User: What chemical problem does this site on the elicitin from Pythium oligandrum pose for a nanobody?

Target sequence: MFTKTLVAFAALAAVSSAATCTDEQFSDSIIKLTPAIGSVSGCTADSGFSMIPPTGLPTNDQYKKMCKSTNCKTLIKEIKDANVADCELDFSKLLPGSVPLNVYVLANNFDFVCAVVGSA

Starting nanobody: QVQLVESGGGLVQTGDSLRLSCAASGRTSSIIVLGWFRQAPGKERELVAAILWKGGRTYYADFAKGRFTISRDNAKNMLYLRMSSLKPEDTAVYYCAAIAVATSGGPAGIEIYWGQGTQVTVSS

Predicted starting complex, target first:
């Protein structure tokens, strides 16, 4: 549960591709996400969630803020529009201390998570 | 920590070609992506083309495909945009942008650095 169901949260993590993006998938995803980069800092400012560098999935409190944020909604739409690969982007070579993040799963689950958080 | 200076803009006629240049300085080793954006009067800034610093993979907006070519010279820290078959609709301020790893005393992150822009005006 993002806020309501630990099993659903763990299941979403387990259903997402756990595979790290290949070098080709990573390069293709990064260049395709370039149009979205302007929304990243605004979403971080609104929610506290850092997509770059990622330290994990958003916390429940971060999701609540993201669901109300125009910057985060725009960012999610731009990620969906980029049609990036369903794999974990590993920024560790570029951003030491980061953890892999599957932005495809993050973006495509966002509306569902917001419906769950909003119904709480 | 990255400085970007554009040049090469100007007034040209429909059908002309023009090459924009962007000189990068400062912490250029931190650059991940270089790109060209443009902003026409009354419009939002839009991506024109981008190039991955390592490996050289490129991206073009639909309006730029077939007419514009992005390239870089890593040894000289230069980014280029060759624009051909220019149209009045291409009139805009063109900005060089660098997406780079932030150097901070705090958490590492990504920063976007912008040049001041160069005007391109295409007369009919």
């Amino acid at each position: 549960m993002f806020t309501k169901t630990l099993v659903a949260f763990a299941a979403l993590a387990a259903v997402s591709s756990a595979a790290t993006c290949t070098d080709e998938q990573f390069s293709d995803s990064i260049i395709k996400l370039t149009p979205a980069i302007g929304s990243v800092s605004g979403c971080t400012a609104d929610s506290g969630f850092s997509m770059i560098p990622p330290t994990g999935l958003p916390t429940n409190d971060q999701y609540k803020k993201m669901c109300k944020s125009t910057n985060c909604k725009t960012l999610i739409k731009e990620i969906k529009d980029a049609n990036v690969a369903d794999c974990e982007l590993d920024f560790s070579k570029l951003l030491p201390g980061s953890v892999p993040l599957n932005v495809y799963v993050l973006a495509n689950n966002f509306d569902f998570v917001c419906a769950v958080v909003g119904s709480a | 920590q990255v400085q970007l200076v554009e040049s090469g803009g100007g007034l040209v006629q429909t059908g002309d070609s023009l090459r924009l240049s962007c000189a990068a300085s400062g912490r250029t080793s931190s650059i991940i992506v270089l790109g060209w954006f443009r902003q026409a009067p009354g419009k939002e800034r839009e991506l024109v083309a981008a190039i991955l610093w390592k490996g050289g993979r490129t991206y073009y907006a639909d309006f730029a495909k077939g007419r514009f070519t992005i390239s870089r010279d890593n040894a000289k820290n230069m980014l280029y945009l060759r624009m051909s078959s220019l149209k009045p609709e291409d009139t805009a301020v063109y900005y060089c942008a660098a997406i780079a790893v932030a150097t901070s005393g705090g958490p590492a992150g990504i920063e976007i650095y912008w040049g001041q822009g160069t005007q391109v005006t295409v007369s009919s």

Model: The site mixes greasy and charged surface. The target's helical I30, I31 and I37 and loop residues I52, L94 and L95 offer hydrocarbon to cover, while its E24 and D28 carry negative charges that are costly to bury without partners. All structures and outcomes here are computed, and no affinity is measured. Numbering runs sequentially along each chain, without an antibody scheme.

User: What does I32→Y/I110→L do to the starting binder? Its CDR1 I32 only grazes target I30 and L94, and its CDR3 I110 rests on target I37 and I52.

Model: The pair is predicted to strengthen binding and becomes the baseline. The pose shifts, with Y32 covering target F26, I30 and L94, and L110 meeting target I30, I37, F91 and L95. The larger ring and rebranched side chain probably fit this greasy surface better, though this design cannot divide the credit.

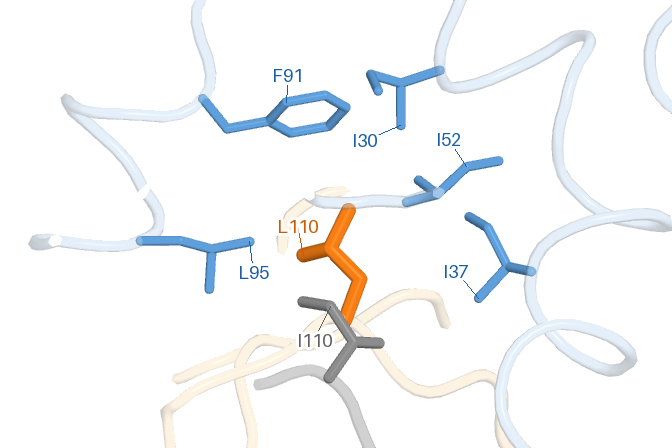
Binder I110→L beside target I30, I37, I52, F91 and L95, with the old side chain gray, the new one orange and target residues blue. Only one of the repeated predictions is pictured each time, with dashes for its possible hydrogen bonds; some don't hold up in repeat predictions, and the text doesn't count them.

User: And P107→I? This CDR3 proline has no consistent contact with the target.

Model: Predicted binding strengthens, so the substitution is kept. I107 reaches target P53, while binder L110 loses target F91. Covering the nonpolar ring of target P53 is a plausible source of the gain.

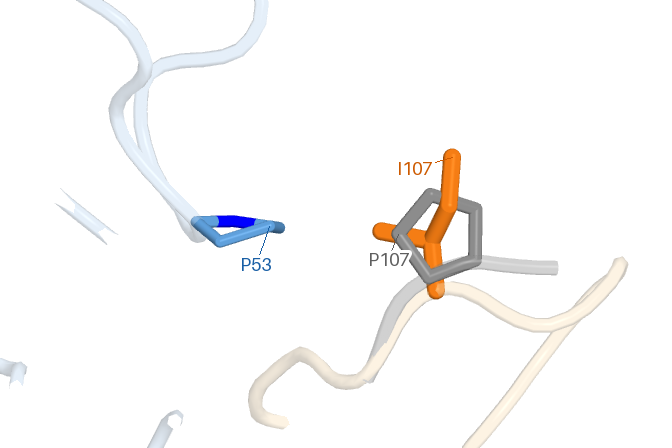
Binder P107→I near target P53.

User: What about R57→K/L110→M? CDR2's R57 forms salt bridges with target E24 and D28 and hydrogen bonds with S27 and the E24 backbone. L110 now sits against target I30, I37, I52 and L95.

Model: This design is predicted to weaken binding sharply, and no reliable pose emerges. Lysine keeps the charge but has fewer hydrogen-bond donors, and methionine is more flexible than leucine. Either could be responsible.

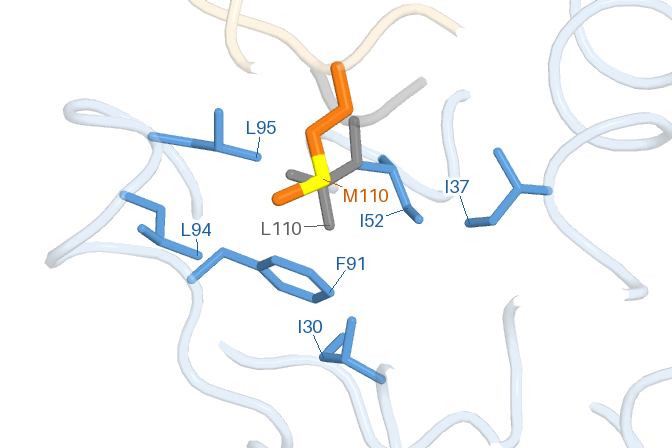
Binder L110→M among target I30, I37, I52, F91, L94 and L95.

User: How does A50→L fare? The CDR2 alanine lies against target I31.

Model: Binding is predicted to weaken greatly, with no dependable placement of the nanobody. Alanine already reaches the helix, so leucine may simply have too little room.

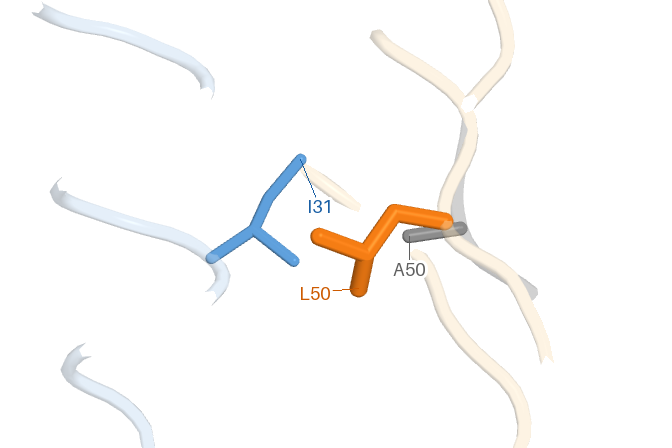
Binder A50→L by target I31, with the variant laid onto the earlier design's pose.

User: Take R57→H/L110→V, replacing the arginine that pairs with target E24 and D28 and the leucine touching target I30, I37, I52 and L95.

Model: A large weakening is predicted, and the complex has no trustworthy geometry. Histidine is shorter than arginine and mostly neutral, and valine is shorter than leucine. Both might fall short of their partners, but their effects are mixed here.

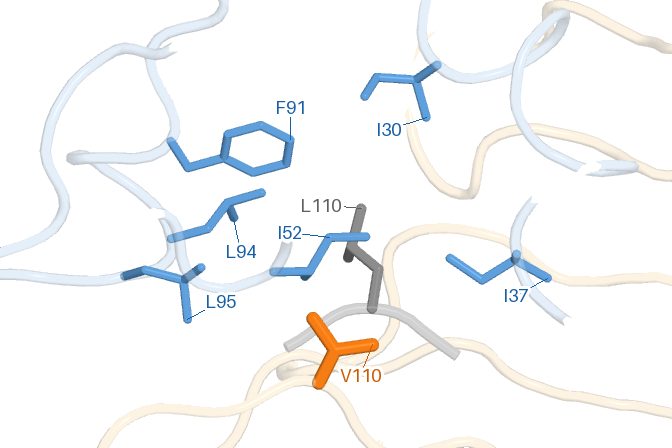
Binder L110→V with target I30, I37, I52, F91, L94 and L95.

User: What if L110→I alone restores the starting residue, where leucine contacts target I30, I37, I52 and L95?

Model: That is predicted to weaken binding severely, leaving the pose uncertain. The two residues are isomers, which points to shape: isoleucine branches next to the backbone, leucine one carbon farther out. The starting design accommodates isoleucine, but in a different pose, so the preference may depend on the surrounding residues.

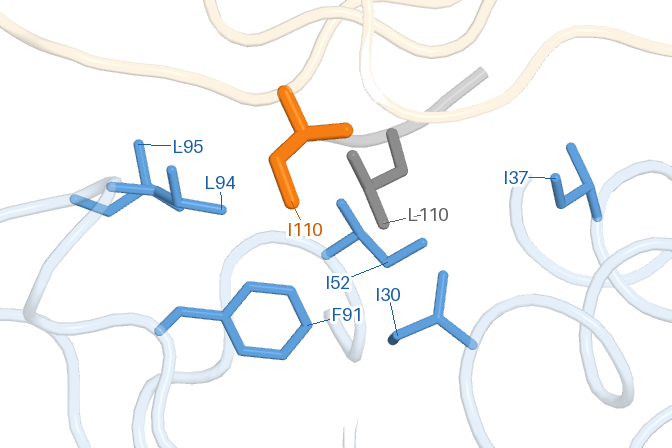
Binder L110→I amid target I30, I37, I52, F91, L94 and L95.

User: And Y32→L, where the binder's tyrosine covers target F26, I30 and L94?

Model: Predicted binding weakens steeply, and the nanobody finds no convincing position. The starting isoleucine hardly reaches this patch, so a smaller aliphatic side chain probably cannot span it as tyrosine does.

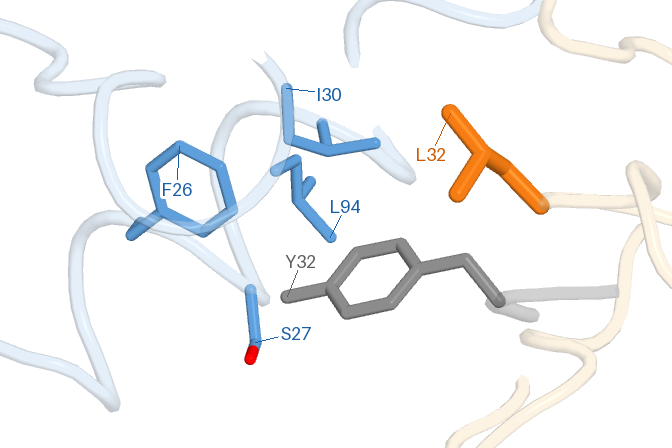
Binder Y32→L next to target F26, S27, I30 and L94.

User: What does L110→V do by itself to the leucine lying against target I30, I37, I52 and L95?

Model: It is predicted to weaken binding greatly, again without a reliable pose. Valine therefore needs no accompanying change at binder position 57 to have this effect. It shares isoleucine's early branch and has less reach, either of which could spoil the fit.

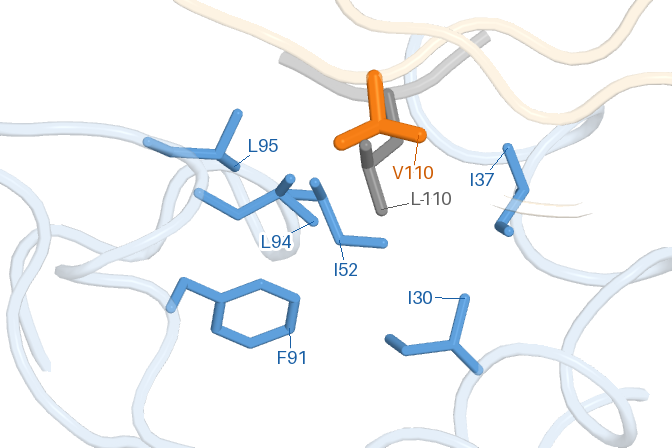
Binder L110→V near target I30, I37, I52, F91, L94 and L95, with the variant laid onto the earlier design's pose.

User: Consider Y32→F/I99→P. Binder Y32 touches target F26, I30 and L94, and CDR3's I99 touches target I30, T34 and I37.

Model: Together they are predicted to weaken binding drastically, and no credible complex results. Phenylalanine keeps the ring but drops the hydroxyl, while proline shortens a packing side chain and constrains the backbone. Proline may distort CDR3, but the pair leaves open whether the hydroxyl matters.

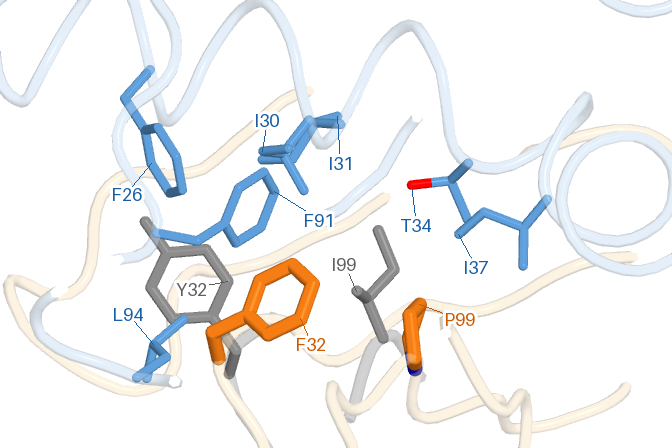
Binder Y32→F/I99→P with target F26, I30, I31, T34, I37, F91 and L94.

User: How about Y59→D? This CDR2 tyrosine lies over target S27, D28 and I31 and hydrogen-bonds to the first two.

Model: The prediction is for much weaker binding. D59 retains only target I31, and binder R57 loses its packing on target E24 and its hydrogen bond to S27. Removing the ring and bringing a negative charge toward target D28 probably both cost something.

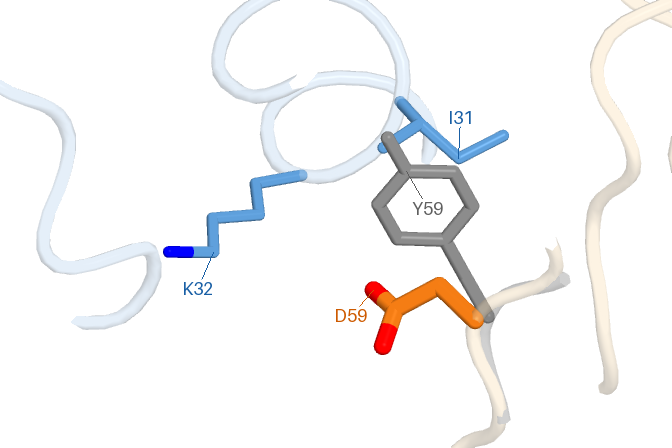
Binder Y59→D near target I31 and K32, with the old binder laid onto the new pose.

User: What happens with G109→T? The CDR3 glycine just brushes target P53 and L95.

Model: This substitution is predicted to strengthen binding and joins the baseline. T109 hydrogen-bonds to the backbone of target I52, and binder L110 regains target F91. Even a greasy loop has polar backbone groups, and pairing with one probably helps anchor CDR3.

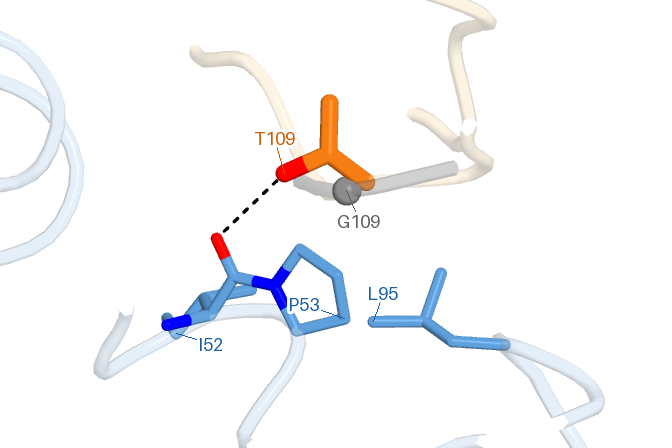
Binder G109→T beside target I52, P53 and L95.

User: What does V101→L do? This CDR3 valine rests against target L94 and L95.

Model: It is predicted to weaken binding substantially, and the model settles on no clear pose. Valine already meets both target leucines, so the extra carbon may crowd them, or the different branching may alter the shape of CDR3.

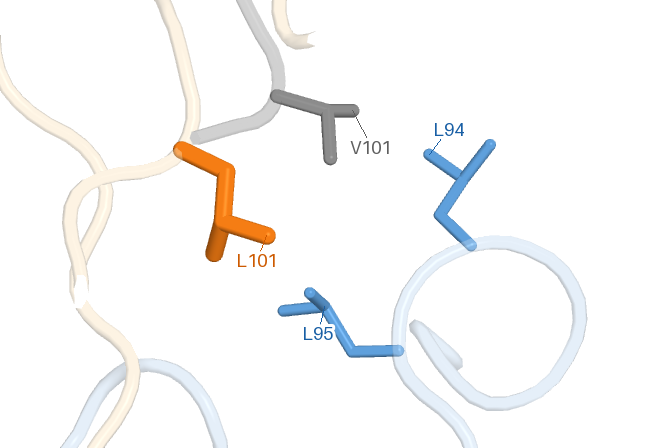
Binder V101→L next to target L94 and L95.

User: And I112→L, at a CDR3 residue touching target T34 and I37?

Model: Binding is predicted to strengthen, making this the new baseline. L112 touches only target T34, and binder V101 loses target L95, so the contacts do not explain the gain.

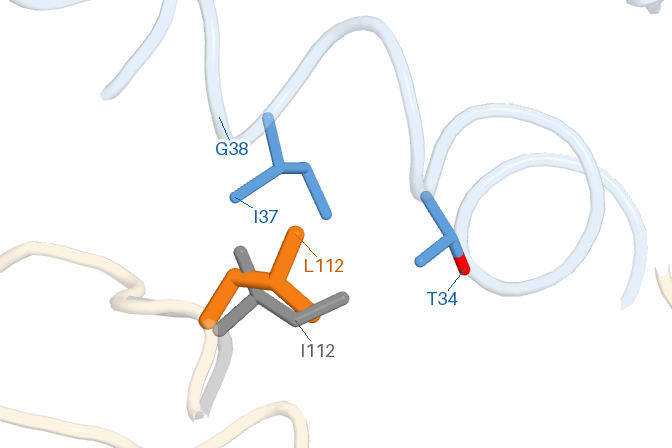
Binder I112→L near target T34, I37 and G38.

User: How does W53→R/L112→R fare? CDR2's W53 makes no lasting contact with the target, and L112 lies against target T34.

Model: The pair is predicted to weaken binding, so the baseline stands. R53 also stays clear of the target, while R112 meets target T34 and I37 and hydrogen-bonds to the P35 backbone. Binder R57 adds a salt bridge with target E24, and L110 picks up target I37 and L94. These gains do not account for the result. Pulling water off R112's charge may be costly, or the tryptophan may support CDR2, but neither substitution is tested alone.

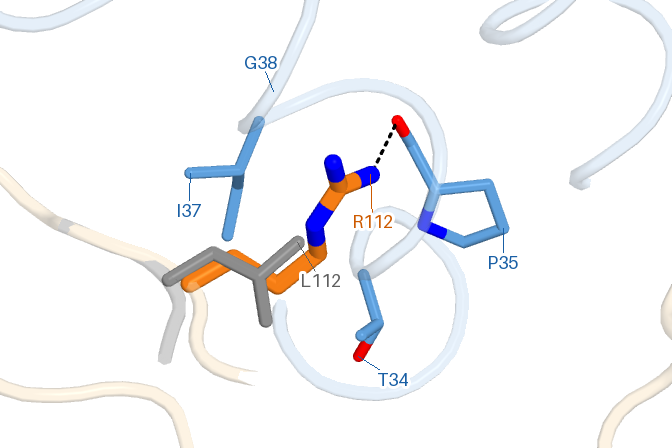
Binder L112→R beside target T34, P35, I37 and G38.

User: What about R57→Y/Y59→T? In the baseline, R57 hydrogen-bonds to target S27 and forms a salt bridge with D28, while Y59 covers target D28, I31 and K32.

Model: A large weakening of binding is predicted, and the baseline stays. Y57 spreads over target E24, S27, D28 and I31, T59 touches I31, and both hydrogen-bond to D28. The salt bridge is gone, however, and binder I99 and L110 both lose target I30. Neutral hydrogen bonds may be a poor replacement for the charge pair, though losing the ring at position 59 could matter as much.

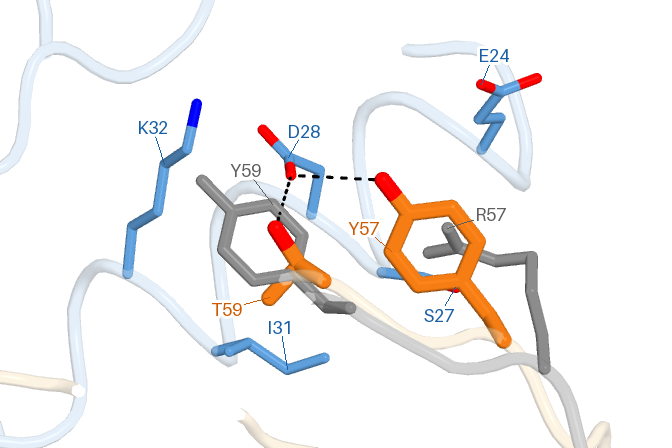
Binder R57→Y/Y59→T with target E24, S27, D28, I31 and K32.

User: Which design comes out best, and what does this target want from a binder?

Model: The best carries I32→Y/P107→I/G109→T/I110→L/I112→L. It is predicted to bind far more strongly than the starting nanobody, with a confidently modelled interface.

Final nanobody: QVQLVESGGGLVQTGDSLRLSCAASGRTSSIYVLGWFRQAPGKERELVAAILWKGGRTYYADFAKGRFTISRDNAKNMLYLRMSSLKPEDTAVYYCAAIAVATSGGIATLELYWGQGTQVTVSS

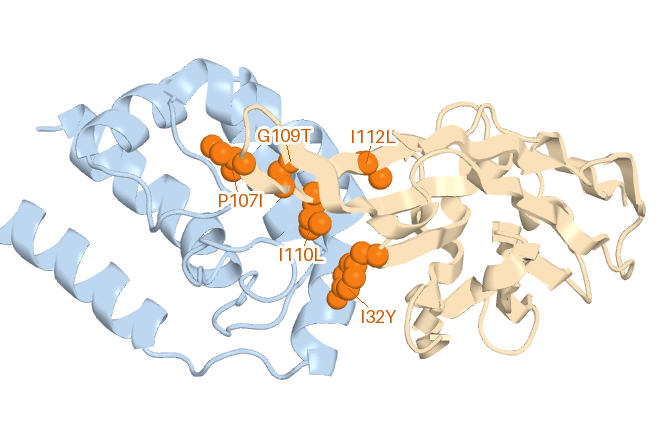
The whole final complex, with the target pale blue, the binder pale orange and the side chains that differ from the start as orange spheres.

The predictions favor closely fitted nonpolar side chains over the target's greasy surface. Binder position 32 suits tyrosine, whose ring spans target F26, I30 and L94. Position 110 suits leucine against target I30, I52 and L95, with I99 covering target I30, T34 and I37. Isoleucine at binder position 107 reaches target P53, and leucine at 112 sits on target T34.

At the polar edges, the predictions favor binder T109 for a hydrogen bond to the target I52 backbone, and R57 with Y59 beside target D28, although arginine is only ever replaced alongside another substitution.

They argue against enlarging binder A50 or V101 to leucine, shrinking Y32 to leucine, placing early-branching isoleucine or valine at 110, and putting an acid at 59. On this surface, the shape of a side chain appears to matter more than how many target residues it touches.